Engineer: The target is a bacterial carrier domain-containing protein: MTEQEIRQILLDALENLFEIDVSQVSGSTHLYEDLEIDSIDAIDLIDHIKRQTGHKLQAEDFRAVRTIDDVVAAVLNKAEQV

The starting antibody Fv is: VH: QVQLQESGPGLVKPSETLSLTCTVSGFPVEYGKLHWVRQAPGKGLEWLGVIYSTRGAVYNTPFTSRLTISVDTSKNQFSLKLSSVTAADTAVYYCARGVRKVIGHWGQGTLVTVSS VL: EIVLTQSPDFQSVTPKEKVTITCRASQSVGKKLHWYQQKPDQSPKLLIKHASTLMSGIPSRFSGSGSGTDFTLTINSLEAEDAATYYCQQSESLPYTFGQGTKLEIK

A model of the two together, with the target as the first chain:
Amino acid sequence: MTEQEIRQILLDALENLFEIDVSQVSGSTHLYEDLEIDSIDAIDLIDHIKRQTGHKLQAEDFRAVRTIDDVVAAVLNKAEQV
Amino acid sequence: QVQLQESGPGLVKPSETLSLTCTVSGFPVEYGKLHWVRQAPGKGLEWLGVIYSTRGAVYNTPFTSRLTISVDTSKNQFSLKLSSVTAADTAVYYCARGVRKVIGHWGQGTLVTVSS
Amino acid sequence: EIVLTQSPDFQSVTPKEKVTITCRASQSVGKKLHWYQQKPDQSPKLLIKHASTLMSGIPSRFSGSGSGTDFTLTINSLEAEDAATYYCQQSESLPYTFGQGTKLEIK
Repeated sequence: MTEQEIRQILLDALENLFEIDVSQVSGSTHLYEDLEIDSIDAIDLIDHIKRQTGHKLQAEDFRAVRTIDDVVAAVLNKAEQV
Repeated sequence: QVQLQESGPGLVKPSETLSLTCTVSGFPVEYGKLHWVRQAPGKGLEWLGVIYSTRGAVYNTPFTSRLTISVDTSKNQFSLKLSSVTAADTAVYYCARGVRKVIGHWGQGTLVTVSS
Repeated sequence: EIVLTQSPDFQSVTPKEKVTITCRASQSVGKKLHWYQQKPDQSPKLLIKHASTLMSGIPSRFSGSGSGTDFTLTINSLEAEDAATYYCQQSESLPYTFGQGTKLEIK
């Protein structure tokens, strides 16, 4: 699974689950400060990405995540583990 | 495209349990924040509680001993059970979806009358 | 729990007039204050989120302002279809609470 595919899954989730206008979302956009995602929303986002990608993602994999790029990087790291 | 629809008995006897189901389309109930709100005839809106899919529920203080909200992800539904009802529980009951702390999608409401 | 007090409880108004409804919170809610319109036998309809953000499809004659404890909903040229009950609601803390409502009627 490519970085671009993961990014698209994330942007689709932001739009469909959280009704966010993704036309203004960039890799540097902050989840909590800019998009007003709370901790429950973040768990829903992680669970959705886990379902779409088939990877065993856990909340611990996202502890230091703050931006869209951070989320993509965290998912890529997990996808590259065998 | 998100739609919510309440269903259940319109008449419940005092001391019995009021049971309602909300059928959801346009998003999966395993995501998001799912609310129940009620309105007694001629009165204002009263928030009853929220469930975070399978992660737990928070109930308004007066209802903590009587109210249960639950989710059925296989049917894309969530439900309300209110035990030991009285005439004071007569109201229109709305199910609703929250998106990031904003309740933007409401069902049409269903009247439940508590009467002998 | 955060109590929301609306003013007035009821107002009879002439079309084309400007209407102002206020909502006062018992403690700060920041900008997590939302406005709903409810017509008879209908569910509440979200008009304005986060104090001032107008929802898609809502006429531009509606506007909202405020932060902290004092909020205002304004209808800048009342139409007959705006006869309804209006509620403010806070989402700063659980339990979520609503104001008692303001009923607008047409003279």

What is the site like?

Analyst: It is largely helical and acidic, with Glu19, Asp38, Asp41, Asp44 and Asp47 among hydrophobic residues such as Phe18 and Ile40. Target residues have no prefix, while H: and L: mark the antibody's heavy and light chains, each numbered sequentially. All structures and outcomes here are computed predictions, with no laboratory measurement behind them. Each mutant is compared with the reference, the best design so far.

Engineer: What does H:Ser53→Gly/L:Lys32→Tyr do?

Analyst: It is predicted to bind more tightly and becomes the reference. Position H:53 has no stable target contact before or after. L:Tyr32 only grazes Glu36, but neighbouring L:Lys31 gains a salt bridge to that residue. The bridge may explain the gain, though neither substitution can be credited alone.

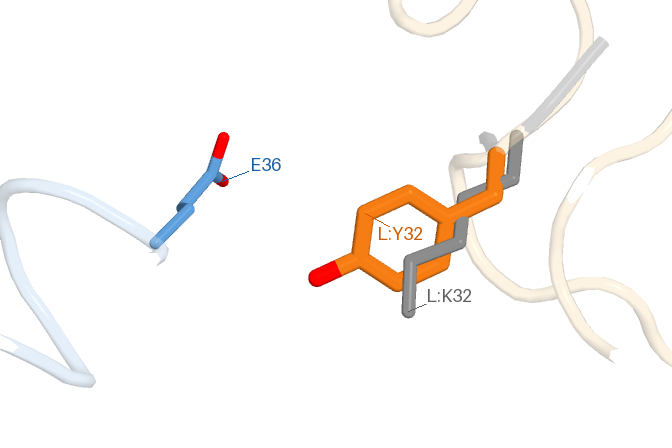
L:Lys32→Tyr is shown near Glu36, with the old side chain gray, the new one orange and the target blue. Here and below, any dashes link polar atoms that lie close in one sampled model; the text goes by what most predictions agree on, which may be fewer bonds.

Engineer: And H:Lys33→Arg?

Analyst: That is expected to hurt badly. Arginine keeps lysine's salt bridges to Asp38 and Asp41 but loses its packing against Ile40. H:Tyr31 also comes off Asp44, and H:Arg100 off Ile37. Positive charge is apparently not enough, and the broader guanidinium group may fit poorly.

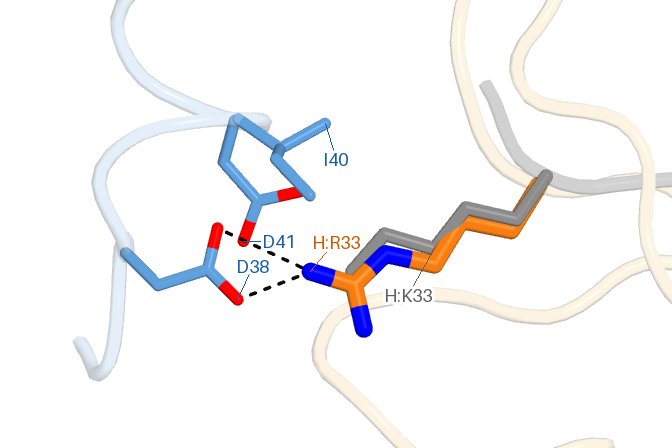
H:Lys33→Arg is shown with Asp38, Ile40 and Asp41.

Engineer: What about H:Lys33→Arg/H:Tyr52→Leu?

Analyst: This mutant is predicted to bind far more weakly. Both original residues rest against Ile40, but their replacements cannot be placed reliably, so contacts offer no explanation. Arginine is already unfavorable alone, which leaves leucine's effect unknown.

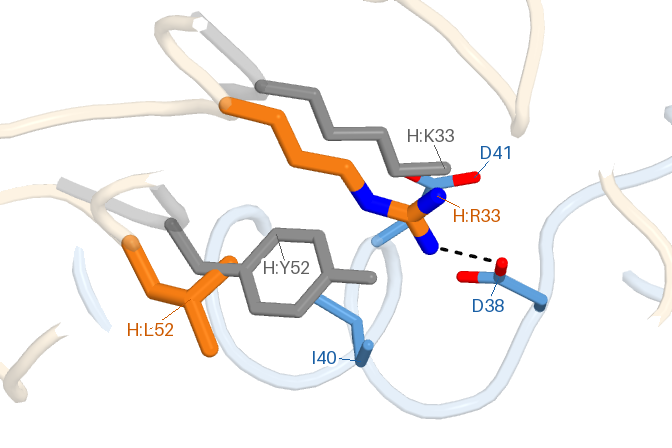
H:Lys33→Arg/H:Tyr52→Leu is shown with Asp38, Ile40 and Asp41.

Engineer: How does H:Glu30→Gln/H:Gly32→Tyr fare?

Analyst: It is predicted to be very harmful. Neutral glutamine gives up the salt bridge to Arg51, and tyrosine trades glycine's backbone hydrogen bond to Asp44 for a bond to the Asn16 backbone. H:Tyr31 loses its packing against Asp44 and His48, and H:Arg97 its bond to the Leu17 backbone. The bulky ring may displace the loop, but the two substitutions are not separated here.

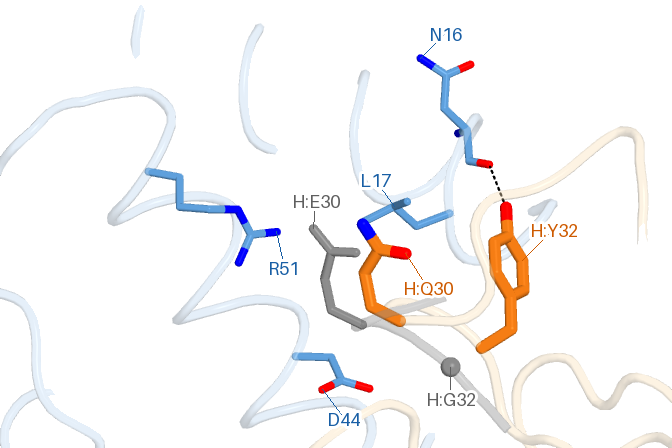
H:Glu30→Gln/H:Gly32→Tyr is shown with Asn16, Leu17, Asp44 and Arg51.

Engineer: What happens with H:Arg55→Tyr?

Analyst: Much weaker binding is predicted. Tyrosine still lies against Ile43 but cannot replace arginine's salt bridges to Asp44 and Asp47. The hydrogen bonds from H:Gly32 to Asp44 and H:His105 to Glu19 also disappear. This acidic stretch of helix seems to need charge as well as packing.

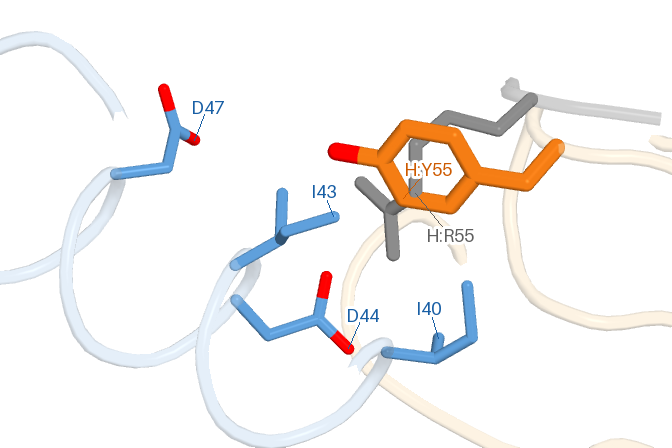
H:Arg55→Tyr is shown with Ile40, Ile43, Asp44 and Asp47.

Engineer: And H:Arg100→Gln?

Analyst: It is expected to hurt greatly. Arginine hydrogen-bonds to the backbones of Phe18 and Leu35 while lying against Phe18, Ile20 and Ile37. Glutamine keeps only the Leu35 bond and Ile20 contact, probably because it is shorter. H:Val99 also loses touch with Glu19, and a new hydrogen bond from L:Tyr32 to Glu36 does not compensate.

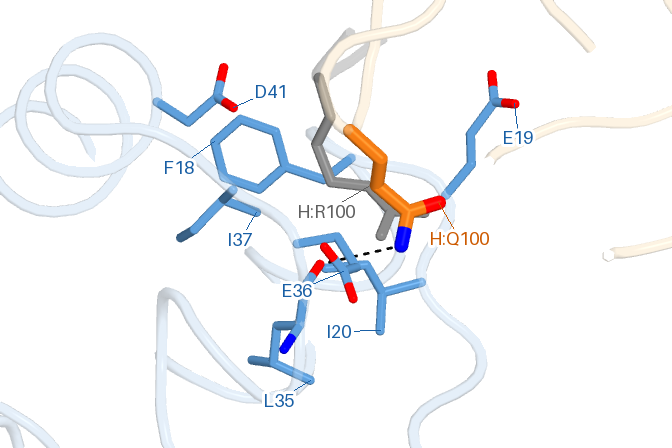
H:Arg100→Gln is shown with target residues including Phe18, Ile20, Leu35 and Ile37.

Engineer: What of H:Tyr52→Gly/H:Arg100→Tyr?

Analyst: The pair is predicted to bind much more weakly, and in a different pose. Glycine leaves little of the contact that H:Tyr52 makes with Ile40. H:Tyr100 retains the hydrophobic contacts and Leu35 bond, and adds packing and a backbone hydrogen bond with Asp41, but lacks the bond to Phe18. Either loss could matter.

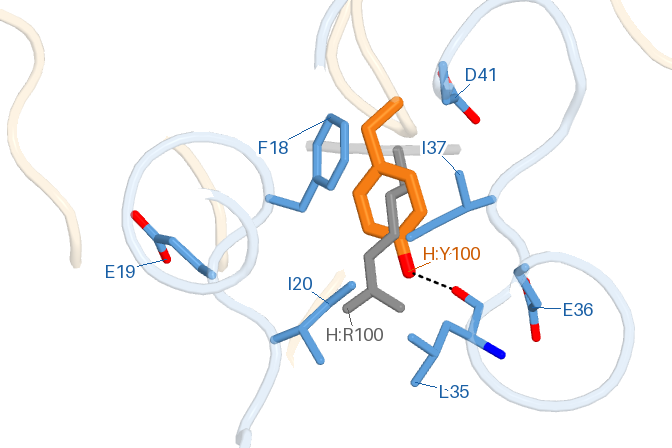
H:Arg100→Tyr is shown with target residues including Phe18, Leu35, Ile37 and Asp41.

Engineer: What does H:Tyr31→Ala do?

Analyst: It is predicted to be severely harmful. Tyrosine sits against Leu17, Asp44 and His48. A methyl group presumably cannot cover that surface, although the mutant's pose is too uncertain to confirm this.

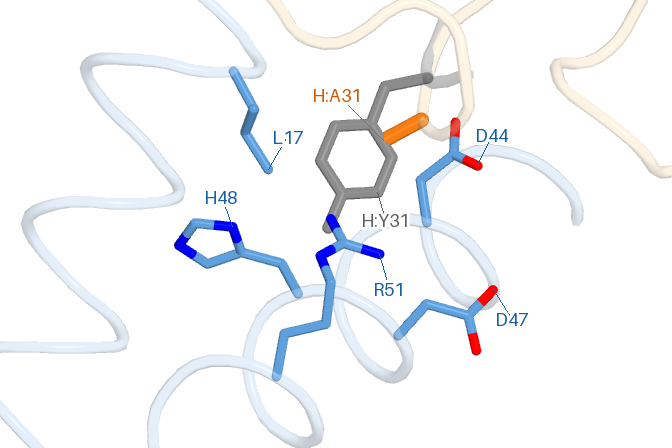
H:Tyr31→Ala is shown with Leu17, Asp44, Asp47, His48 and Arg51.

Engineer: And H:Tyr31→Phe/H:Tyr52→Trp?

Analyst: Predicted binding is far weaker. Phenylalanine keeps Asp44 but shifts from Leu17 and His48 to Asp47 and Arg51, while tryptophan still meets Ile40. The missing hydroxyl at H:31 or the larger ring at H:52 could be responsible. Keeping both positions aromatic does not suffice.

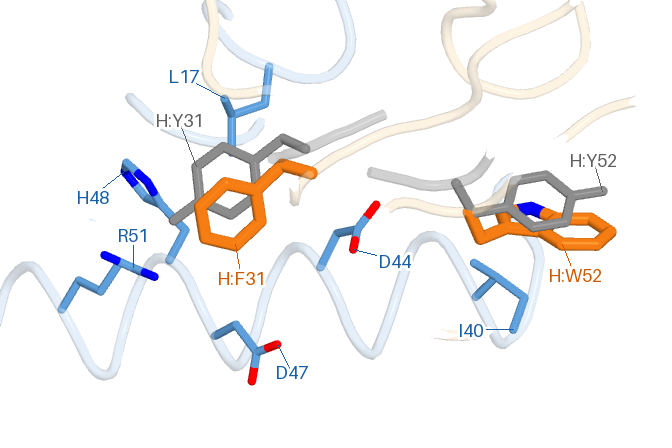
H:Tyr31→Phe/H:Tyr52→Trp is shown with Leu17, Ile40, Asp44, Asp47, His48 and Arg51.

Engineer: How about H:His105→Asn?

Analyst: It is predicted to be harmless but no better, so the reference stays. Histidine's hydrogen bond to Glu19 gives way to a glancing contact. That bond probably adds little, perhaps because H:Arg97 already pairs with Glu19.

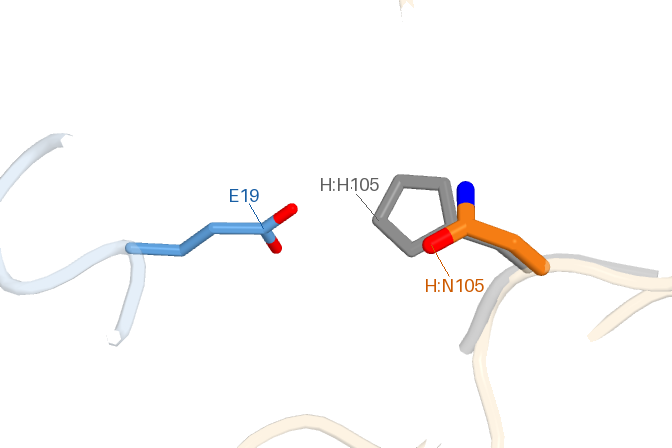
H:His105→Asn is shown with Glu19.

Engineer: What happens with H:Tyr52→Trp/H:Arg100→Gln?

Analyst: Together they are expected to hurt a great deal. No trustworthy pose emerges, so the fate of the contacts with Ile40 and around Phe18 is unknown. Glutamine is very unfavorable by itself, so this says little about tryptophan.

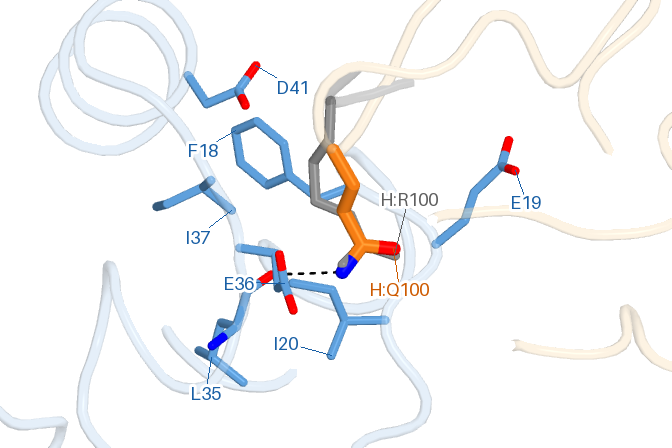
H:Arg100→Gln is shown with target residues including Phe18, Ile20, Leu35 and Ile37.

Engineer: And H:Gly32→Ser?

Analyst: This mutant is predicted to bind more weakly. Glycine's backbone bond to Asp44 goes, serine finds no lasting contact, and H:His105 loses its bond to Glu19. The mutant with tyrosine here loses the same Asp44 bond, suggesting that this spot needs glycine's small size or backbone freedom.

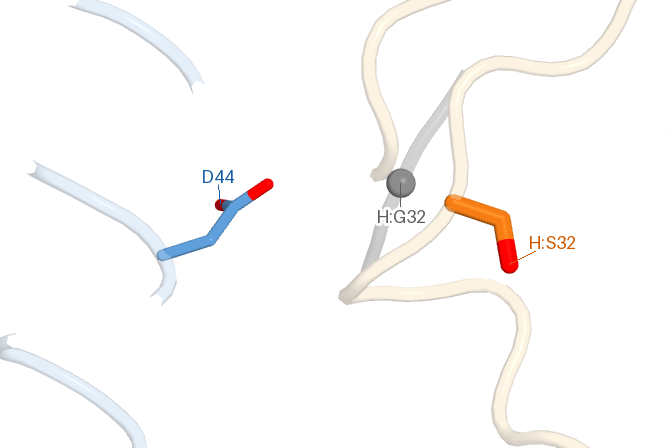
H:Gly32→Ser is shown with Asp44.

Engineer: What about H:Gly104→Lys?

Analyst: It is predicted to be helpful and is carried into the reference. Glycine makes no consistent target contact, whereas lysine forms a salt bridge with Glu19. Its long, positive side chain probably helps by giving that carboxylate another partner alongside H:Arg97.

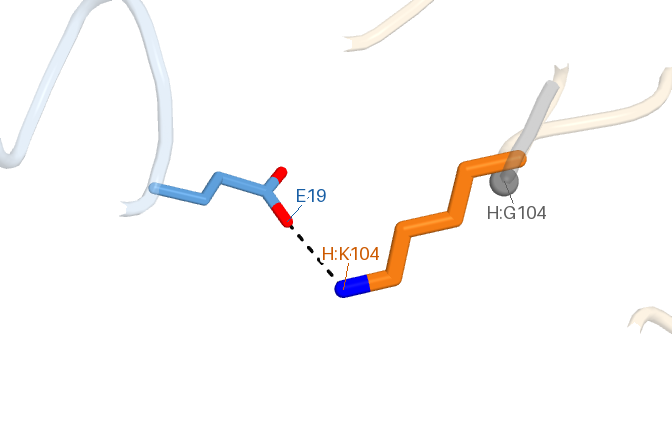
H:Gly104→Lys is shown with Glu19.

Engineer: How does H:Leu34→Trp fare?

Analyst: Tighter binding is predicted, making this the reference. Neither residue has a stable target contact, and H:Tyr31 loses its packing against Leu17, so the contacts do not explain the gain. Tryptophan might support the loop from within the antibody, but that is conjecture.

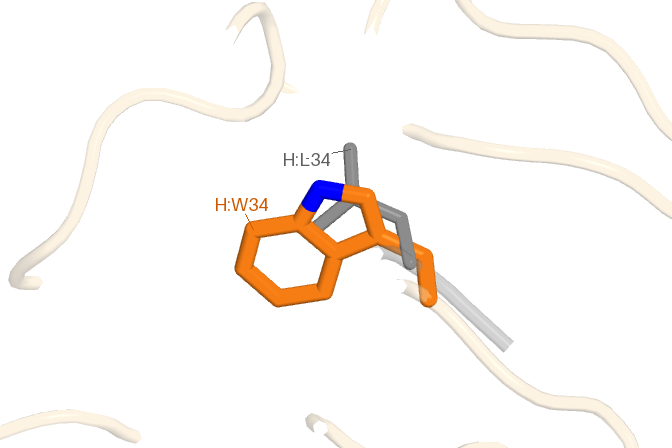
H:Leu34→Trp is shown with no target residue near enough to draw.

Engineer: And H:Tyr31→Asn/H:Arg97→Glu?

Analyst: That is expected to hurt severely. In the reference, H:Tyr31 lies against Asp44, Asp47 and His48 and hydrogen-bonds to Asp47 and Arg51. Asparagine touches Leu17 and keeps only the Arg51 bond. At H:97, a bond to the Leu17 backbone and a salt bridge to Glu19 give way to a negative charge beside Glu19, which is probably repulsive. H:His105 gains packing against Glu19, but H:Gly32 loses Asp44 and H:Arg55 loses Ile43. Both substitutions may contribute.

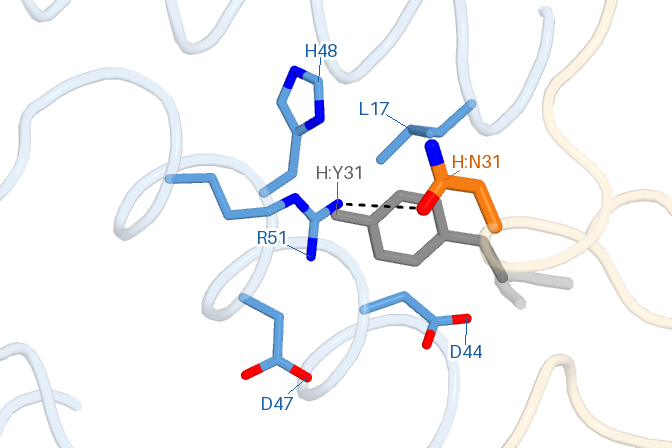
H:Tyr31→Asn is shown with Leu17, Asp44, Asp47, His48 and Arg51.

Engineer: Which design ranks highest overall?

Analyst: The one carrying H:Leu34→Trp/H:Ser53→Gly/H:Gly104→Lys/L:Lys32→Tyr. It is predicted to bind far more tightly than the start, with a confidently modelled interface.

Its sequence is: VH: QVQLQESGPGLVKPSETLSLTCTVSGFPVEYGKWHWVRQAPGKGLEWLGVIYGTRGAVYNTPFTSRLTISVDTSKNQFSLKLSSVTAADTAVYYCARGVRKVIKHWGQGTLVTVSS VL: EIVLTQSPDFQSVTPKEKVTITCRASQSVGKYLHWYQQKPDQSPKLLIKHASTLMSGIPSRFSGSGSGTDFTLTINSLEAEDAATYYCQQSESLPYTFGQGTKLEIK

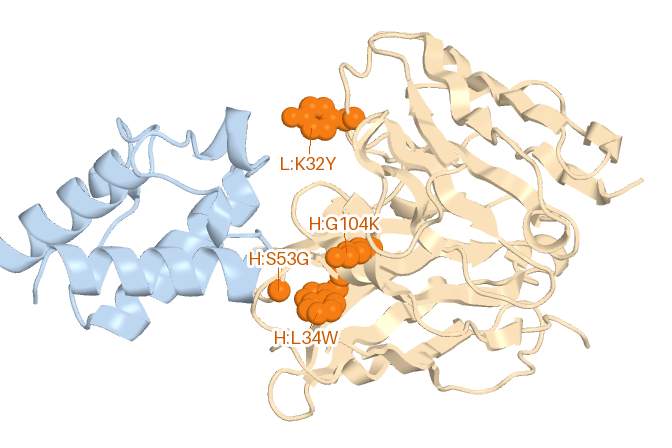
The whole final complex is shown with the target pale blue, the binder pale orange and the side chains that differ from the start as orange spheres.

Engineer: So what does this target want from a binder?

Analyst: The predictions favor positive side chains that fit against its acids: H:Lys33 at Asp38 and Asp41, H:Arg55 at Asp44, H:Arg97 and H:Lys104 at Glu19, and L:Lys31 at Glu36. At H:100 they favor arginine, which combines hydrogen bonds to the target backbone, hydrophobic packing and, in the final design, a salt bridge to Glu36.

They also favor tyrosine at H:31, glycine at H:32 and, for unclear reasons, tryptophan at H:34. H:Phe27, H:Val99 and H:Tyr52 cover Leu17, Phe18 and Ile40 respectively, though none is varied alone. H:105 tolerates asparagine.

They disfavor adding a side chain at H:32, shrinking H:31, neutralizing H:55 or H:100, and probably placing an acid beside Glu19. Even arginine for lysine at H:33 is predicted to be very harmful, so shape appears to matter alongside charge.